Mutating a minibinder against an Asp23/Gls24 family protein

The target is an Asp23/Gls24 family envelope stress response protein from Eubacteriales, and the sequence used here may be one domain of it.

Target sequence: MNELANTKAMDTVKIADEVVATIAGITALEVENIRLNLSGGLLSKKTSAKGVKVESKEDGLYLYMSATVKYGCQIHIVAQTLQQRVRKAVEDMTGLNVSSINVNVTTIVNDDLPVESPAVSDEE

Starting binder, 64 residues: GSSEEREEEIRKAYRELMQALQALRKRLLARSDPERRKRIDEAWDKFFERFYKRFERLMEEIRQ

A model of the two together, with the target as the first chain:
Amino acid sequence: MNELANTKAMDTVKIADEVVATIAGITALEVENIRLNLSGGLLSKKTSAKGVKVESKEDGLYLYMSATVKYGCQIHIVAQTLQQRVRKAVEDMTGLNVSSINVNVTTIVNDDLPVESPAVSDEE
Amino acid sequence: GSSEEREEEIRKAYRELMQALQALRKRLLARSDPERRKRIDEAWDKFFERFYKRFERLMEEIRQ
């Protein structure tokens, strides 16, 4: 398994991935017309529950975000704004290089975007 | 009652997350180049300020 090779340099590689996912999730709340697909809420400790997957590779971090957008917005502009805000926040706060941010828009809604829940459990 | 209990649980989770983030902040800063340490530290300050404001908004939405 190649996952352990990515952790060789640091004692805190798993912790760093969780922090990066949290930074991305909170930063995403600042972007209009898009929300991450959170299953456990903002305060969940699970990376997938925050709608952000983080992979640490030799050339930097790869982020994968799953999101819902509001119908009628320019999806590519909104996704690009999310990418720019998250990249800046993560790089500024950690000093780590972000090689790639992928935003997968899975859902388009005609109503209000999903309400964020600051859940403390695995589910909402 | 149960609204106060839910609010207290959420605030506790927020504090625990903040404590974990601050601990990691210290470790990252200790490993950072001295020249960049101030900028990284300022970025963390701005992030916590934004998070606190967003957290307050979320708590207000829950009470409604």

The site centers on a hydrophobic helical surface formed by target V19, T22, I23, I26, L29 and M93. Target loops add I15, L43 and P118, and charged target residues such as E18, E30, K45 and E116 lie nearby. The binder meets this surface with two helices.

No assay stands behind these notes: every structure and every binding outcome is a computed prediction. Each trial mutates the parent sequence, meaning the best design up to that point. Mutations are always in the binder, and target residues are labeled as such.

1. F47D replaces a helix 2 phenylalanine that rests against target I23, I26 and M93. The variant is predicted to bind far more weakly and is dropped. It has no reliable pose to inspect, but the likely cost is trading a large nonpolar ring for a short, charged side chain on a hydrophobic patch.

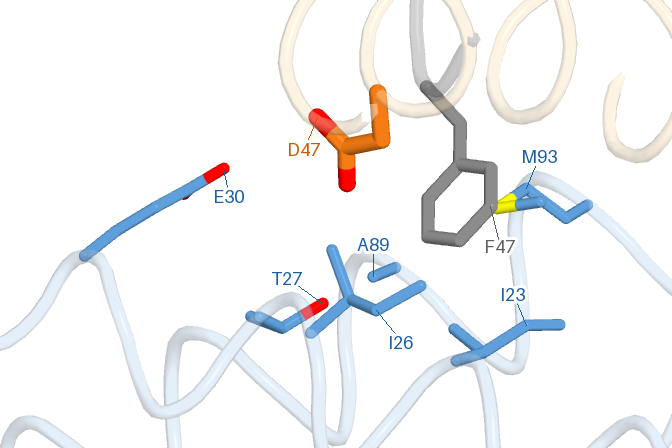
F47D overlaid on the parent pose near target I23, I26 and M93, with the old side chain gray, the new one orange and target residues blue. Here and below, any dashes link polar atoms that lie close in one sampled model; the text counts only contacts that most of the models share.

2. A13L+A43V enlarges two alanines: A13 in helix 1, which touches target L43, and A43 in helix 2, which touches target D92 and M93. Predicted binding is much weaker, so the parent sequence stays. The binder cannot be placed with any certainty. Crowding is a plausible cause, though this trial cannot say at which position.

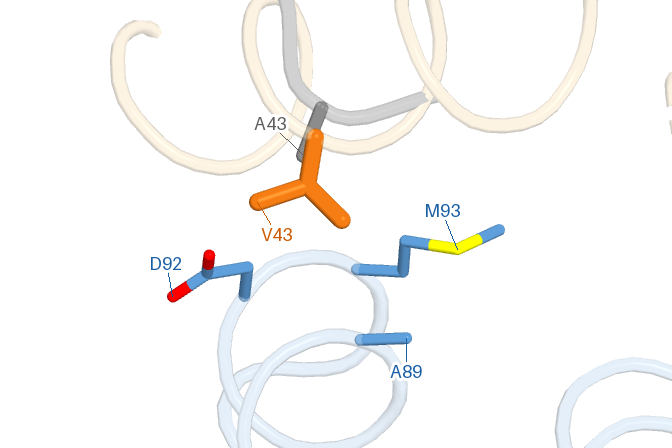
A43V overlaid on the parent pose, beside target A89, D92 and M93.

3. R31T+F51Y changes a helix 1 arginine that grazes target A9 and T12, and a helix 2 phenylalanine lying against target I26 and L43. The pair is predicted to bind more weakly and is not kept. T31 makes no lasting contact, Y51 keeps target I26 but loses target L43, and binder R54 loses its salt bridge to target E116. The added hydroxyl may sit poorly among nonpolar neighbors, but R31T could also contribute.

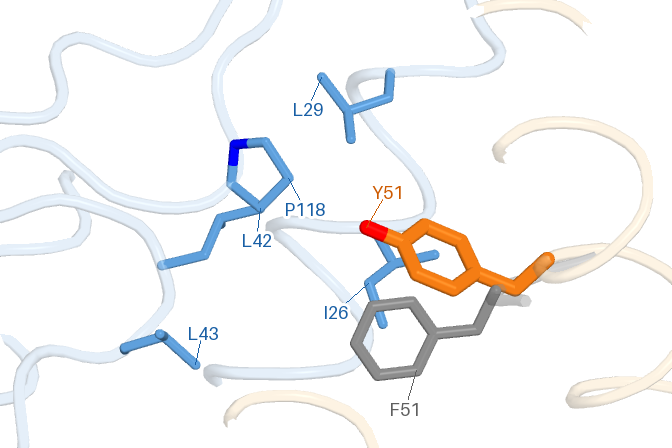
F51Y among target I26, L29, L42 and L43.

4. F55W enlarges a helix 2 ring that only brushes target L43. Predicted binding is essentially unchanged, and the parent sequence stands. The tryptophan makes the same glancing contact, so its extra surface probably goes unused.

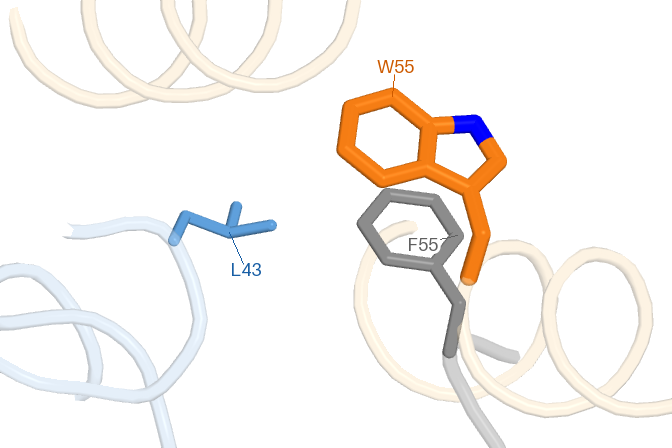
F55W next to target L43.

5. L24A trims a helix 1 leucine that contacts target I15 and V19. This variant is predicted to bind more tightly and becomes the parent sequence. A24 still touches target V19, while binder L28 picks up target I15 and binder R54 now packs against target E116. The smaller side chain may let the helix settle more comfortably, with a neighbor taking over the vacated contact.

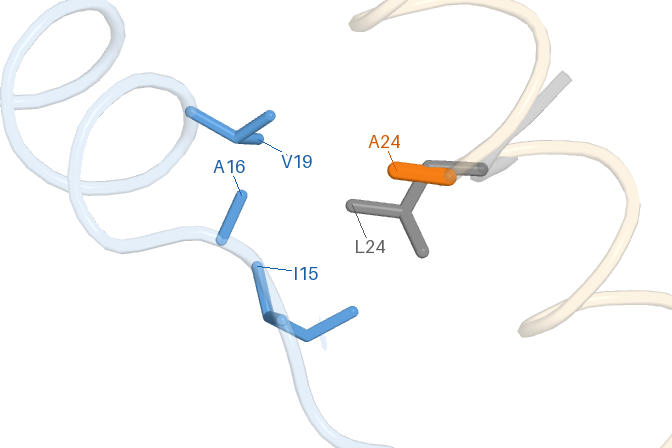
L24A facing target I15, A16 and V19.

6. A43F puts an aromatic ring where the helix 2 alanine faces target D92 and M93. The result is predicted to bind far more weakly, and the mutation is discarded. No dependable pose emerges. The helix probably lies too close to the target here to fit a ring, which would also be consistent with the loss in trial 2.

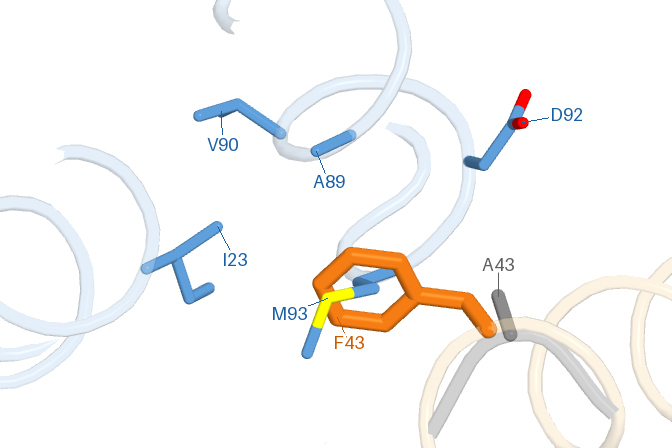
A43F overlaid on the parent pose, near target I23, A89, D92 and M93.

7. L21E+F47P alters both helices: L21 touches target V19 and T22, and F47 touches target T22, I23, I26 and M93. Much weaker binding is predicted, and neither mutation is kept. The complex is too uncertain to read contacts from. Glutamate brings charge to a largely nonpolar surface, while proline removes the ring and tends to break helices, so either could be responsible.

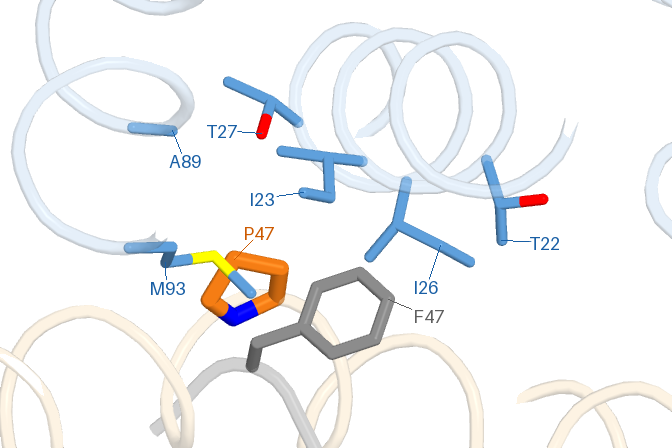
F47P overlaid on the parent pose, with target T22, I23, I26 and M93.

8. R54Y replaces a helix 2 arginine lying against target L29 and E116. The prediction is for tighter binding, and R54Y joins L24A in the parent sequence. Y54 contacts target I26, L29, L42 and L43 and hydrogen bonds to the backbone of target L42, while binder L58 gains target L43. The broader packing may help, but so may simply removing the arginine, which in the starting design sits near the like charge of target R35.

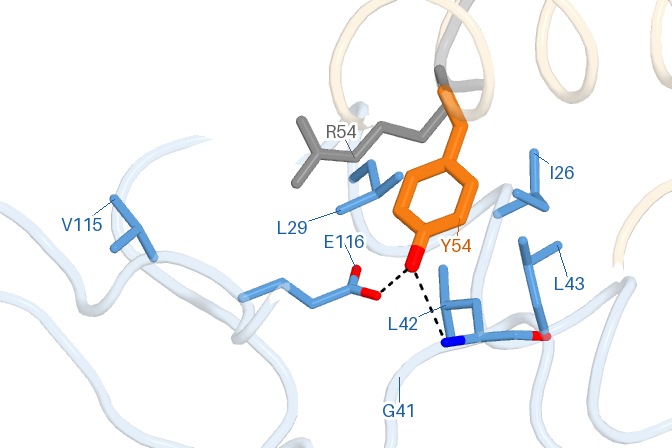
R54Y surrounded by target I26, L29, L42, L43 and E116.

9. L17E+Y54F changes a helix 1 leucine touching target E18, T22 and L43, and removes the hydroxyl from the tyrosine that hydrogen bonds to target L42. The variant is predicted to bind about as well as the parent sequence, which is retained. E17 hydrogen bonds to target T22 and forms a salt bridge with target K50. F54 keeps the ring's packing without the hydrogen bond, and binder Y14 and L58 lose target L43. The tyrosine's bond looks dispensable, unless the new contacts of E17 offset its loss.

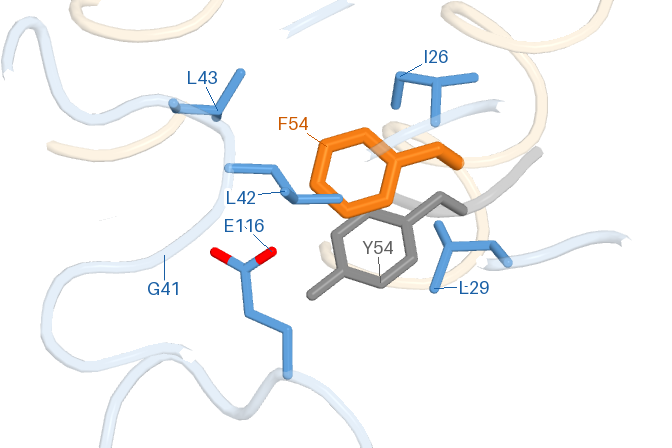
Y54F with target I26, L29, L42, L43 and E116.

10. L17T shortens the same leucine, which spans target E18, T22 and L43. Predicted binding holds level, and L17 stays. T17 reaches only target L43, suggesting that the leucine's other contacts add little.

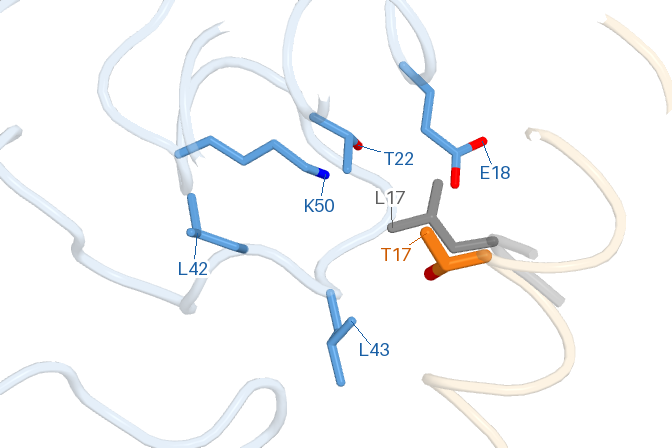
L17T near target E18, T22, L43 and K50.

11. E16R+L28V makes two changes in helix 1, where E16 forms a salt bridge with target K45 and L28 contacts target I15 and T94. Together they are predicted to bind more tightly, and both enter the parent sequence. R16 pairs with target E18 and hydrogen bonds to the backbone of target L43, although it lies against the like-charged target K45. V28 keeps only target T94. Either the new polar contacts or an easier fit for valine could explain the gain, and this trial alone cannot separate them.

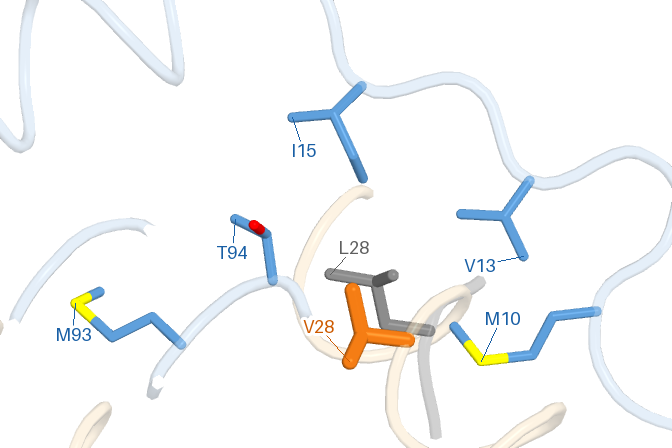
L28V near target V13, I15, M93 and T94.

12. R50L replaces a helix 2 arginine that touches target I26, forms a salt bridge with target E30 and sits near target R85. There is no real change in predicted binding, so R50 remains. L50 still lies against target I26 and E30. Losing the salt bridge may be balanced by relief from repulsion with target R85, or both may matter little.

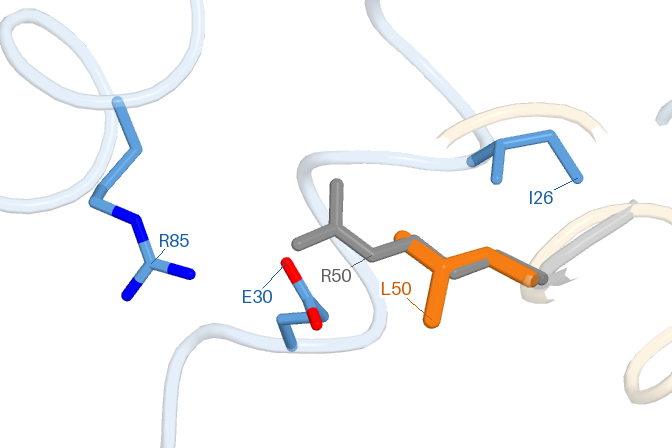
R50L with target I26, E30 and R85.

13. I40K puts a charge at a helix 2 position that now only skims target D92 and M93. The variant is predicted to bind about equally well and is set aside. The lysine also stays at the margin of the site, where its charge can probably remain in water.

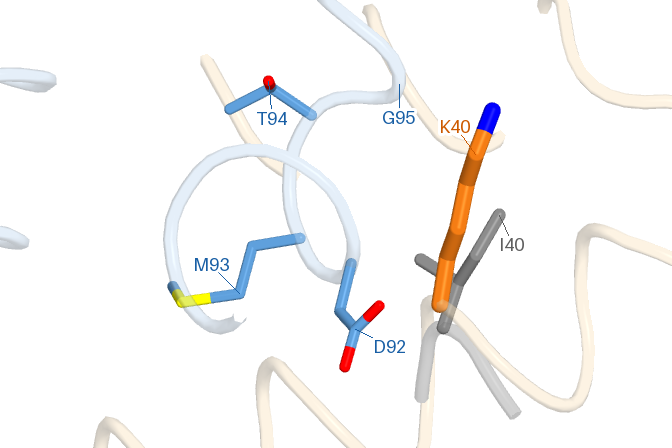
I40K beside target D92, M93, T94 and G95.

14. R16E restores the original glutamate in place of the arginine that engages target E18, L43 and K45. Predicted binding is about the same, and the parent sequence keeps R16. E16 recovers its salt bridge with target K45, so either charge finds a partner here. Because this variant retains V28, the gain in trial 11 most likely comes mainly from L28V.

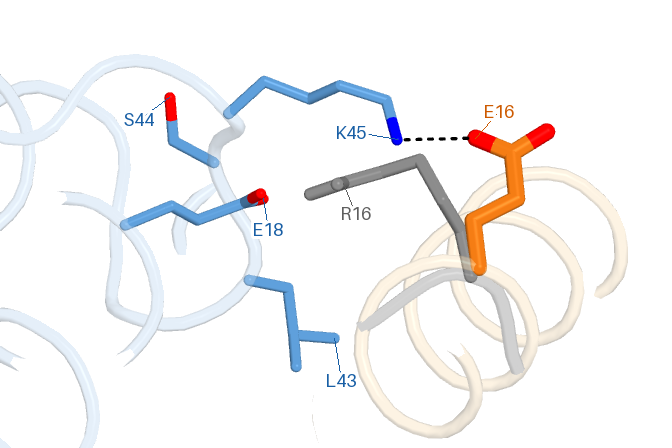
R16E with target E18, L43, S44 and K45.

15. Y54E replaces the tyrosine that contacts target I26, L29, L42, L43 and now E116. The variant is predicted to bind about as tightly as before, and Y54 stays. E54 keeps target I26, L29 and L42, but loses the tyrosine's hydrogen bonds and sits near the like charge of target E116. These contacts do not readily explain the tolerance. With glutamate accepted here and phenylalanine in trial 9, the gain in trial 8 may owe more to losing arginine than to adding a ring.

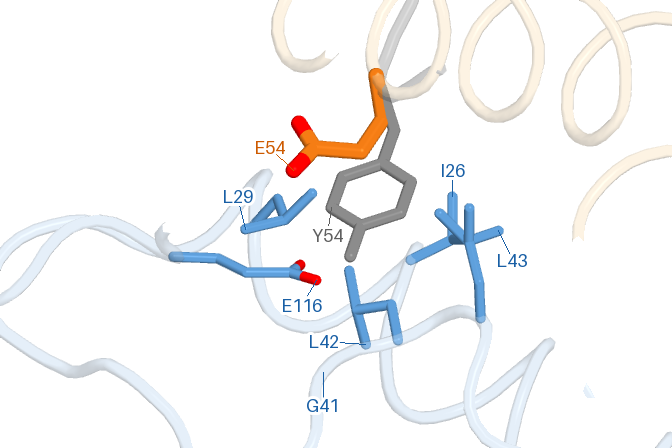
Y54E among target I26, L29, L42, L43 and E116.

16. R6A removes an arginine early in helix 1 that has only a faint contact with target P118. Predicted binding hardly moves, and the mutation is not adopted. A6 has no persistent partner, as might be expected of a position outside the working interface.

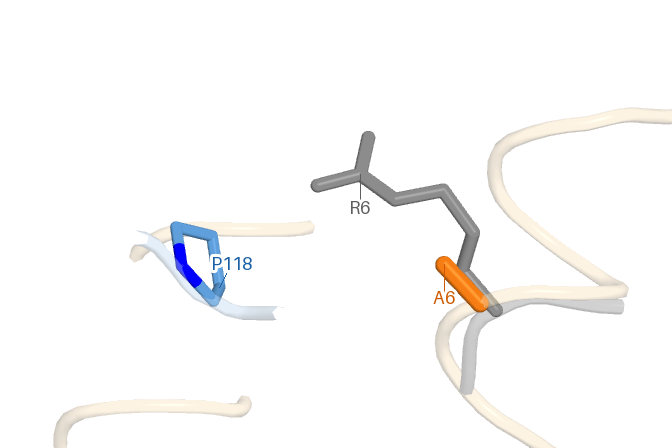
R6A and target P118.

17. R31Q neutralizes the helix 1 arginine that now rests on target V13. The prediction is for comparable binding, leaving the parent sequence as it is. Q31 keeps that contact, so the positive charge seems unnecessary.

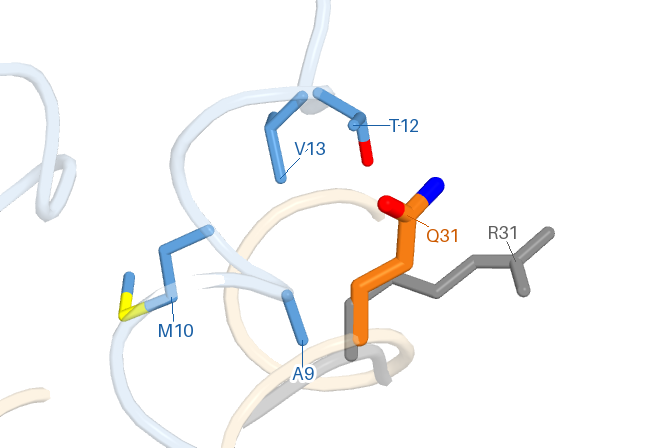
R31Q near target A9, M10, T12 and V13.

18. R31L makes the same neighbor of target V13 nonpolar. Binding is again predicted to be unchanged, and R31 is retained. L31 also touches target V13. Charged, polar and nonpolar side chains all serve, which suggests an undemanding contact and points tentatively to F51Y as the cause of the loss in trial 3.

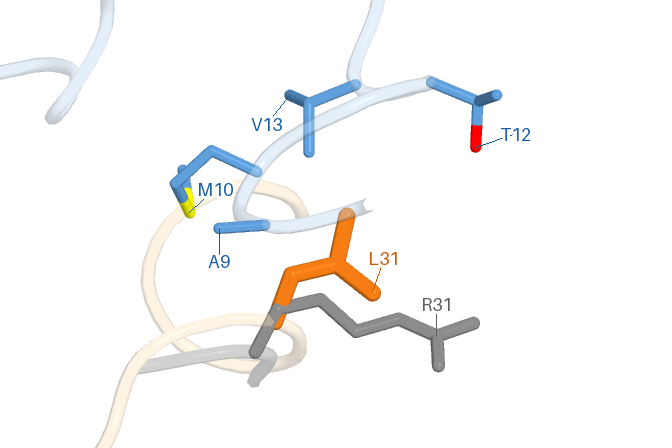
R31L near target A9, M10, T12 and V13.

19. R57T shortens a helix 2 arginine that just reaches target L29. The variant is predicted to bind much like the parent sequence and is not carried forward. T57 has no regular contact with the target, so the original touch probably contributes little.

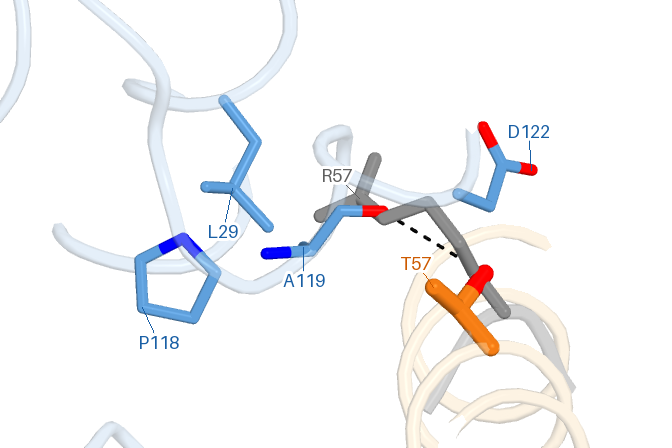
R57T with target L29, P118, A119 and D122.

The best design carries E16R+L24A+L28V+R54Y. Its interface is modeled with confidence, and it is predicted to bind far more tightly than the starting binder.

Final binder: GSSEEREEEIRKAYRRLMQALQAARKRVLARSDPERRKRIDEAWDKFFERFYKYFERLMEEIRQ

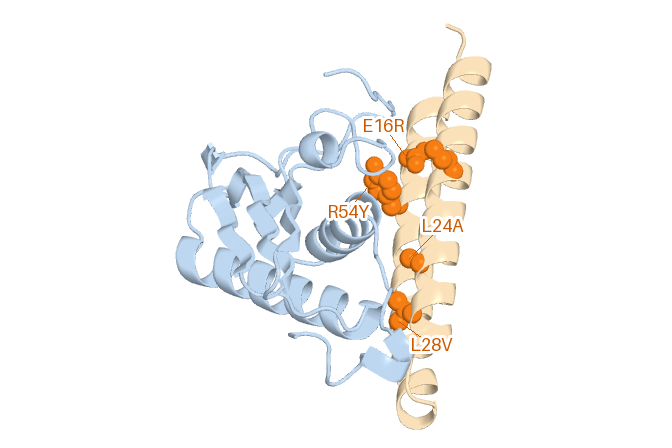
The whole final complex, with the target pale blue, the binder pale orange and the side chains that differ from the start as orange spheres.

The predictions favor a binder with a nonpolar center. F47 covers target T22, I23, I26 and M93 and has the clearest support. F51 on target I26 and L43, and L21 on target V19 and T22, also look worth keeping nonpolar, although each is changed only alongside another mutation. Binder W44 on target M93, and binder L58 and I62 on target P118, extend the modeled interface but are untested.

Where the helices approach the target closely, the predictions favor small side chains: alanine at binder position 24 against target V19, alanine at 43 facing target D92 and M93, and probably valine at 28 against target T94. At binder position 54, tyrosine is preferred to arginine, though glutamate does about as well as tyrosine. Binder positions 6, 16, 17, 31, 40, 50, 55 and 57 tolerate the single mutations tried, and no salt bridge tested appears essential. The changes to avoid are charge or proline in the nonpolar center, bulk at position 43, arginine at 54 and, less certainly, a hydroxyl on the ring at 51.